Side-chain edits at the interface between a nanobody and a Trichoderma CHAD domain-containing protein

A surface that mixes charged and nonpolar groups poses a chemical problem, since a binder must cover the nonpolar parts without leaving buried charges unpaired. The target here, a CHAD domain-containing protein from Trichoderma, presents such a surface, built mostly from helices. All structures and binding outcomes below are predictions drawn from modelled interfaces, and none is a measurement.

Target sequence, possibly one domain of the protein: MSTQPTAAALTDRFSRAYAVLRQKRLVYLREASALQRQTEDPWLVSRGLREVAYELVRVSERLLHLRELMRDCRVDCGVLGEDMESLTLEIEDDFVRLMREAGEVSRGRGAGTQVHHFFWFYGHA

Starting nanobody sequence: QVQLVESGGGLVQAGGSLRLSCAASGANARRLLMTWFRQAPGKEREFVAAVTSRSGITTYLPSVKGRFTISRDNAKNTVYLQMSSLKPEDTAVYYCGGIGLLSLFFFVGFAYWGQGTQVTVSS

A model of the two together, with the target as the first chain:
């Protein structure tokens, strides 16, 4: 009972968890770049880019859960919280860009069809 | 917490132009993915355009790409849809939306919608 972690120890653990998520984003972005350079089948590239985009959304979900854990443990790291918010916004950019590129690759002139279908589904929810 | 008010709709002849505005107010409005959707009578609501909050990455419904431009002015918390080369099939009520990414994918967080502005394109 009295062995609960200190605020500093919890902050360090949350910072390391955040760093893992930040690294996962970078890995997924490198995978997207590799797909565009190494794969000549436009349908496979398009599918791969959409899959990376959805994996990035899952990183955002994990950031949400991490922030909820920080709140539950009453850890308020203003800088860490700002970093997490910034990463979420970067992922928003990545998602929209990858979905746009996936449509463009498969149709040759760009098609927000995949992005349009995604927004249509959630815009009606 | 976020309120969105569209304006700029009206009646215009085919080939004409209009600029729609979406004034956003409230905390965190600048951090939302901003969108335009439209709905014509008897039809499903249709995505038109989106712009991201951080870098302003845009994407468009294919039928409006090249004719419509979405933009945002973060200093004024305002999003615009510049419409040109308008066609009768663009006739609809246009809605501004502000969406967090997780709300878009998991229905978690906040999505905000305006009341809409009517655009009518006559031949």
């Amino acid at each position: 009972m009295s062995t609960q972690p200190t605020a500093a120890a919890l902050t360090d653990r949350f910072s390391r968890a955040y760093a893992v998520l930040r690294q996962k984003r970078l890995v997924y972005l490198r995978e997207a770049s590799a797909l565009q350079r190494q794969t000549e089948d436009p349908w496979l590239v398009s599918r791969g880019l959409r899959e990376v985009a959805y994996e990035l959304v899952r990183v955002s979900e994990r950031l949400l859960h991490l922030r909820e854990l920080m709140r539950d443990c009453r850890v308020d790291c203003g800088v860490l919280g700002e970093d997490m918010e910034s990463l979420t916004l970067e992922i928003e950019d990545d998602f929209v860009r990858l979905m746009r590129e996936a449509g463009e690759v498969s149709r040759g002139r760009g098609a927000g069809t995949q992005v349009h279908h995604f927004f249509w589904f959630y815009g009606h929810a | 917490q976020v309120q969105l008010v569209e304006s700029g709709g009206g009646l215009v002849q085919a080939g004409g132009s209009l600029r729609l505005s979406c004034a956003a107010s409230g905390a965190n409005a600048r951090r939302l993915l901003m969108t335009w959707f439209r709905q014509a009578p008897g039809k499903e609501r249709e995505f038109v355009a989106a712009v991201t909050s951080r870098s302003g990455i845009t994407t468009y419904l294919p039928s409006v790409k090249g004719r419509f431009t979405i933009s945002r002015d973060n200093a004024k918390n305002t999003v615009y849809l510049q419409m040109s080369s308008l066609k009768p099939e663009d006739t609809a009520v246009y809605y501004c939306g502000g969406i967090g990414l997780l709300s878009l994918f998991f229905f978690v967080g906040f999505a905000y919608w305006g009341q809409g502005t009517q655009v009518t394109v006559s031949s």

Numbering runs sequentially along each chain and follows no antibody scheme. At the start, the binder's CDR1 and CDR2 loops lie along an acidic stretch of target helix from E85 to D93. CDR3 meets target V57, E61 and F95, and shares the target's aromatic C-terminal segment with the binder's framework. Each round edits the working design, the best so far, initially the starting sequence.

Round 1 tests I99L+L104D+F106I in CDR3. Binder I99 has no stable contact, L104 rests against target F118 and Y122, and F106 lies on target E61. Predicted affinity is far lower, and the edits are discarded. The variant has no reliable modelled placement. Bringing a carboxylate against aromatic rings is a plausible cause, since it would lose water without gaining a countercharge, but L104D is not tested alone.

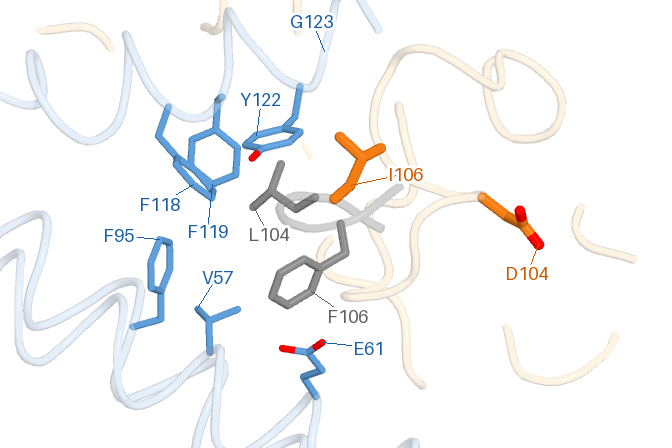
F106I and L104D, overlaid on the earlier design's pose near target E61, F118 and Y122, with old side chains gray, new ones orange and target residues blue. The close-ups each come from a single predicted structure, whose polar contacts are dashed; some don't hold up in repeat predictions, and the text doesn't count them.

Round 2 makes F107W, enlarging a CDR3 ring that touches target F121 and A125. Predicted binding is essentially unchanged, so phenylalanine stays. The tryptophan holds no persistent contact, which suggests that the original packing contributes little.

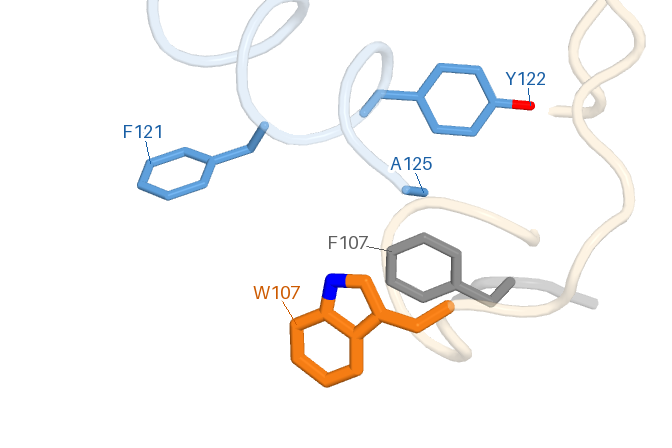
F107W with target F121, Y122 and A125.

Round 3 introduces F105L in CDR3, where the phenylalanine sits against target Y54 and V57. The edit is predicted to improve binding and enters the working design. Leucine keeps target V57 and exchanges Y54 for R58 and E61. Packing on target E92 passes from binder L33 to L101, and binder F107 leaves target A125. The smaller, branched side chain may let the loop settle more comfortably against the helix.

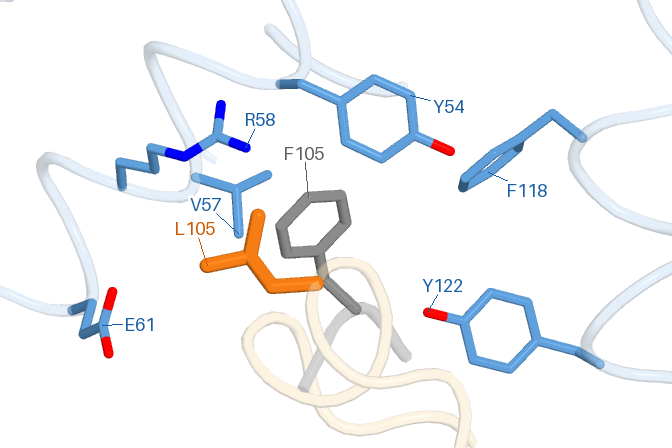
F105L among target Y54, V57, R58 and E61.

Round 4 examines R54S in CDR2. The arginine hydrogen-bonds to target S86, lies across L89 and E90, and forms a salt bridge with E90. Predicted binding is reduced, and the edit is set aside. Serine reaches only target L89, and binder S55 loses its backbone hydrogen bond to target D93. In this background, the missing polar interactions probably account for the cost.

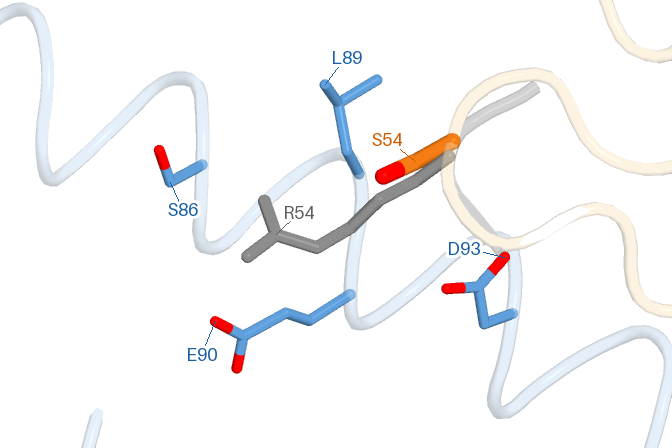
R54S with target S86, L89, E90 and D93.

Round 5 tries R54S+S55R, removing the same arginine and placing one next door, where serine hydrogen-bonds to target D93 through both backbone and side chain. The pair underperforms the working design in silico and is dropped. Binder R55 keeps the backbone bond and gains packing and a salt bridge with D93, while S54 again touches only target L89. The new ion pair apparently cannot replace what is given up.

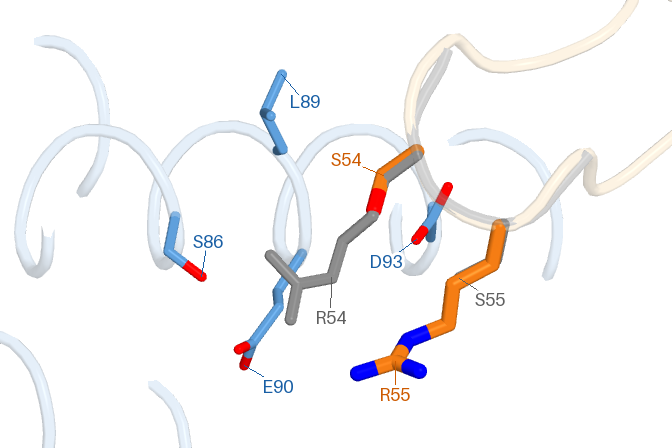
R54S and S55R beside target L89, E90 and D93.

In round 6, S53A removes a CDR2 hydroxyl that, like the residue's backbone, hydrogen-bonds to target E92. The predicted effect is neutral, and serine is retained. Alanine preserves the backbone bond, and binder L33 regains contact with E92, so the hydroxyl seems dispensable.

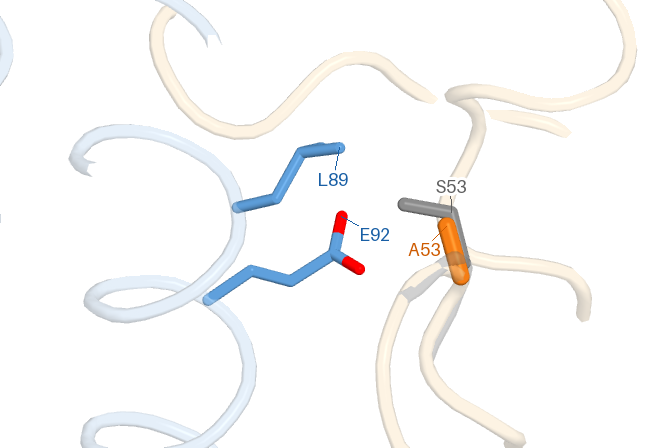
S53A near target L89 and E92.

Round 7 makes F106R at a CDR3 position that now only grazes target E61. Predicted affinity is about the same, and the edit is not adopted. Arginine lies against E61 and forms a salt bridge with it. The attraction may only just repay the cost of dehydrating the charges and ordering a flexible side chain.

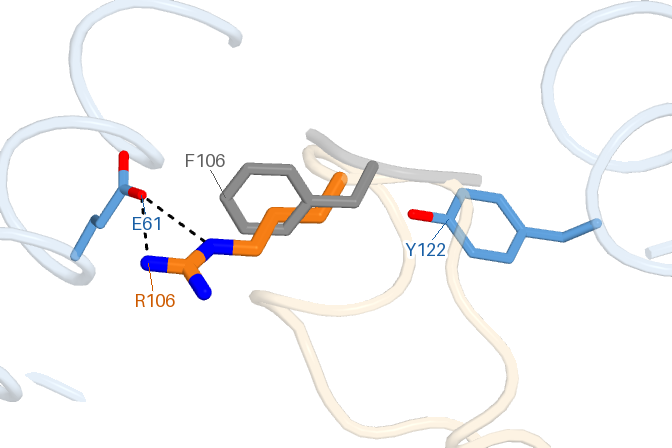
F106R with target E61 and Y122.

Round 8 tests L102G, deleting a CDR3 side chain that covers target S60, E61 and L64. The variant performs on a par with the working design in silico, and leucine remains. Glycine scarcely reaches those residues. Binder S103, L104 and L105 also lose packing on target Y122, F95 and R58, respectively, while L33 regains target E92. The contacts do not explain why these losses cost so little.

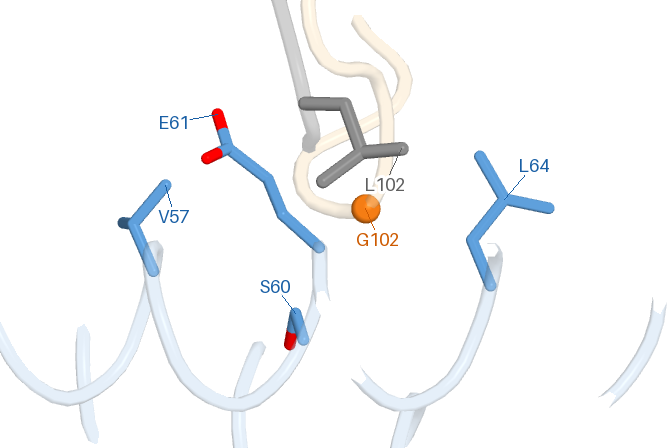
L102G opposite target S60, E61 and L64.

Round 9 combines T52L+L105Y. In CDR2, T52 touches target E92, D93 and V96 and hydrogen-bonds to D93; in CDR3, L105 meets target V57, R58 and E61. Predicted binding is sharply reduced, and neither edit is kept. No dependable bound arrangement emerges. Both replacements add bulk and one removes a bonding hydroxyl, so either could be responsible.

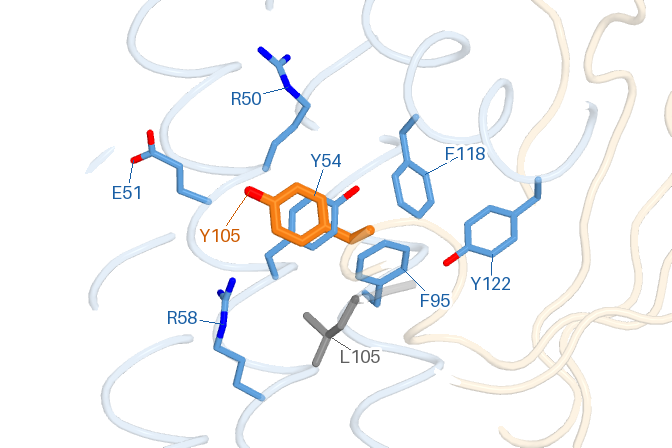
L105Y, overlaid on the earlier design's pose, near target Y54, R58, F95 and F118.

Round 10 applies R54M+S103W+A111Y. Binder R54 engages target S86, L89 and E90, while S103 and A111 in CDR3 both touch target Y122, S103 also through a backbone hydrogen bond. The predicted effect is negative, and the working design stands. Methionine keeps the arginine's neighbors but neither its hydrogen bond nor its salt bridge. Both new rings contact Y122, W103 also reaches target F118, and binder L33 trades target V96 for E92. The polar losses may outweigh the added packing, although the edits are not separated.

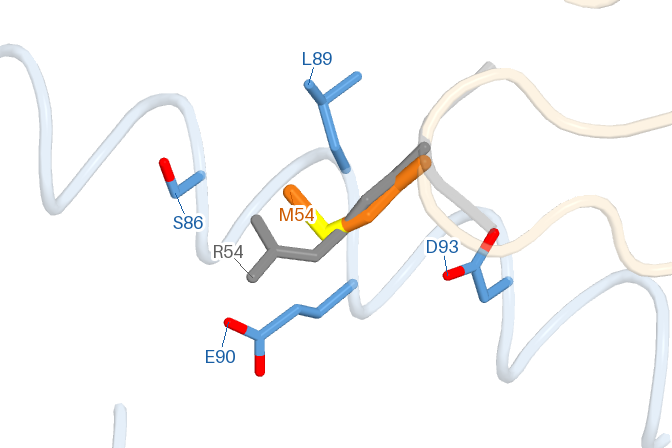
R54M alongside target S86, L89 and E90.

Round 11 tests R54Y+L101Y, replacing the arginine paired with target E90 and a CDR3 leucine nestled among target V57, I91, E92 and F95. The combination is predicted to impair binding severely and is rejected. The variant cannot be placed with confidence. Tyrosine may be too large and polar for the leucine's mostly nonpolar recess, and losing the arginine may add to the cost.

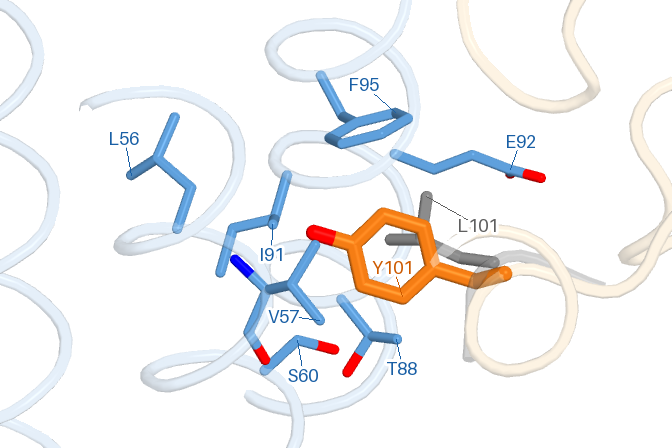
L101Y among target V57, I91, E92 and F95.

Round 12 makes G100R+V108G at two CDR3 positions with no lasting target contact. Predicted affinity is higher, and both edits are carried forward. Binder R100 forms salt bridges with target E85 and E92 and a hydrogen bond with T88, while G108 remains unengaged. Target E92 gains a backbone hydrogen bond from binder L101, losing those from L33 and S53 along with packing from T52. An arginine spanning neighboring carboxylates is the likeliest source of the gain, though the new glycine may help the loop adjust.

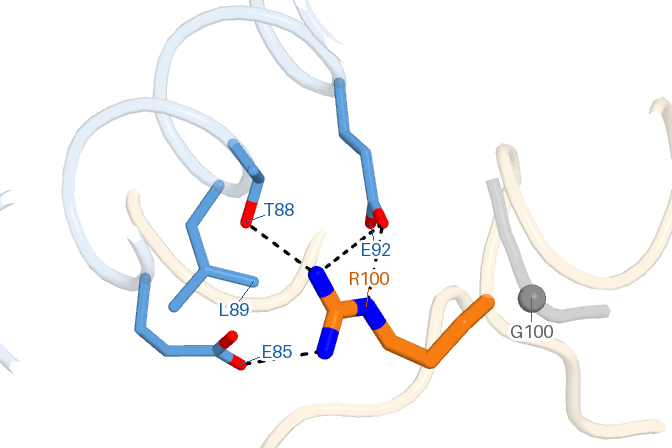
G100R with target E85, T88, L89 and E92.

Round 13 introduces R54S+I57V+S103E. Binder R54 still engages target S86, L89 and E90, I57 in CDR2 rests on target D93, V96 and R97, and S103 now has no stable partner. The variant outperforms the working design in silico and replaces it. S54 touches only target L89, valine keeps the isoleucine's neighbors, and E103 makes no persistent contact. Binder R31 gains packing on target L89, as do T59 and L104 on target F119. Because R54S alone is unfavorable in round 4, its companions or the edits from round 12 presumably offset the loss; the contacts do not show which.

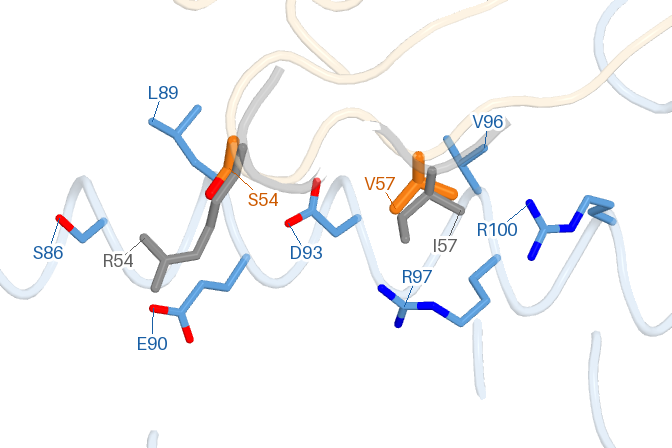
I57V and R54S beside target L89, E90, D93, V96 and R97.

Round 14 examines T52S+S55M+F110L. Binder T52 and S55 both hydrogen-bond to target D93, T52 also touches V96, and F110 in CDR3 leans on target Y122. The predicted effect is strongly negative, so the edits are dropped. S52 keeps its bond, M55 retains only the backbone one, and L110 exchanges packing for a backbone hydrogen bond to Y122. The whole binder shifts: L33 and F47 gain contacts, but R31 loses packing on target E85 and L89, and A50 leaves target F119. This displacement may explain the result, but it cannot be traced to one edit.

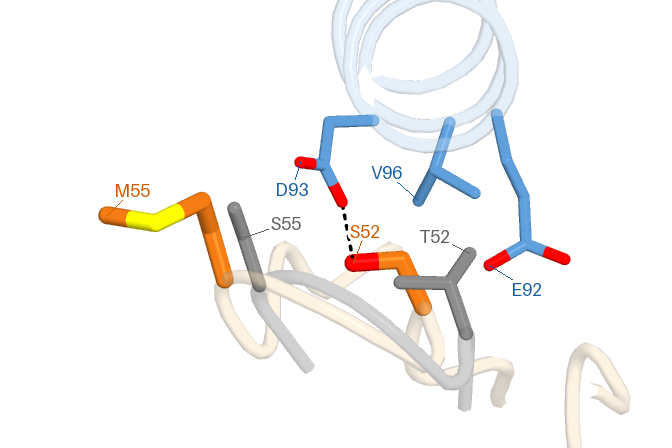
T52S and S55M with target E92, D93 and V96.

Round 15 tries L33R+S53G+L101K. Binder L33 in CDR1 now contacts target F119, S53 brushes target L89, and L101 lies against target E92 and F95 with a backbone bond to E92. Predicted affinity is much lower, and the working design is unaltered. The modelled placement is too uncertain to give contacts. Charging two positions that face aromatic rings is probably costly despite the acids nearby, and glycine may also loosen CDR2.

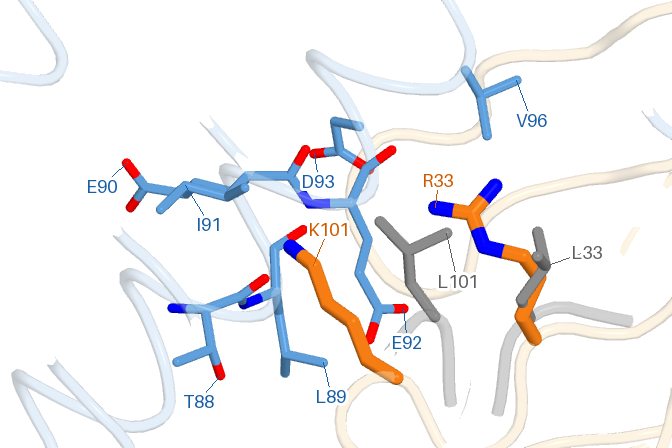
L101K and L33R, overlaid on the earlier design's pose, near target T88, I91, E92 and V96.

Round 16 makes T59G+G109I. In CDR2, T59 touches target V96, R100, H117 and F119 and hydrogen-bonds to H117, while G109 in CDR3 just skims target Y122. The pair underperforms by a wide margin in silico and is not kept. No trustworthy complex results. Removing the threonine may leave a gap between the target's helix and its aromatic segment, or isoleucine may prevent a loop shape that glycine allows.

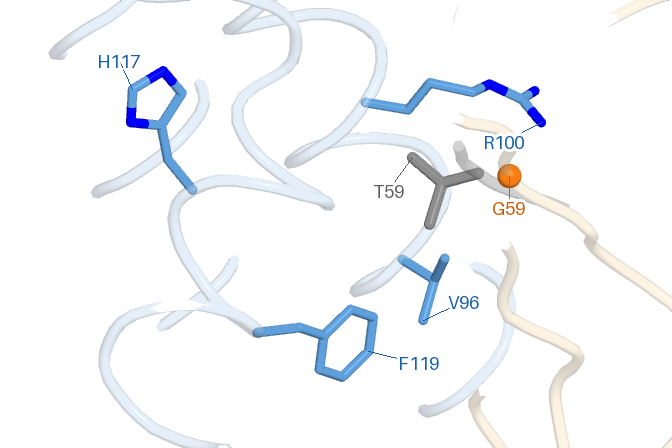
T59G with target V96, R100, H117 and F119.

The best design overall is that of round 13, carrying R54S+I57V+G100R+S103E+F105L+V108G. Its predicted binding is greatly improved over the start, and its interface is modelled with confidence.

Final sequence: QVQLVESGGGLVQAGGSLRLSCAASGANARRLLMTWFRQAPGKEREFVAAVTSSSGVTTYLPSVKGRFTISRDNAKNTVYLQMSSLKPEDTAVYYCGGIRLLELLFFGGFAYWGQGTQVTVSS

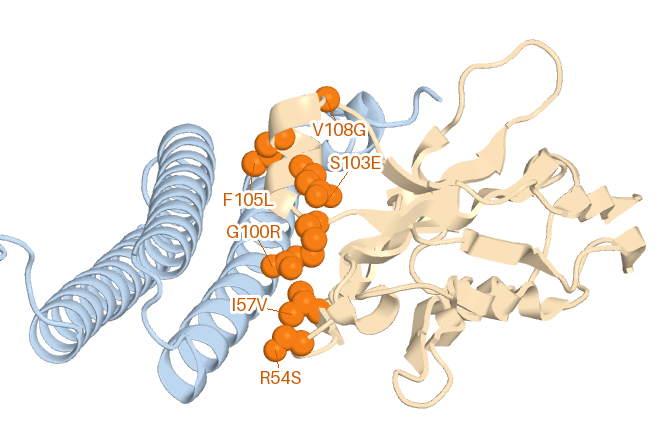
The whole final complex, with the target pale blue, the binder pale orange and side chains that differ from the start as orange spheres.

Along the target's acidic helix, the predictions favor well-placed cations and small hydroxyl groups: binder R100 between target E85 and E92, binder R31 on E85, and binder T52 and S55 on target D93. Farther along, the backbone of binder T58 meets target R100, and binder K65 pairs with target E104. Salt bridges are not rewarded everywhere, as arginine at binder position 106 shows, and replacing binder R54 is tolerated only in the final combination.

The nonpolar surface is served by leucines, with binder L101 on target F95, L33 and L104 on target F119, and L105, preferred to phenylalanine, on target V57 and F118. Binder T59 links target V96 to the aromatic segment, which binder F37, F47 and F110 help cover. Positions 53, 102, 106 and 107 of the binder tolerate the single edits tried. The predictions argue against charge at binder 33, 101 or 104, larger side chains at 52, 101 or 105, and glycine at 59, though these cautions rest mostly on combined edits.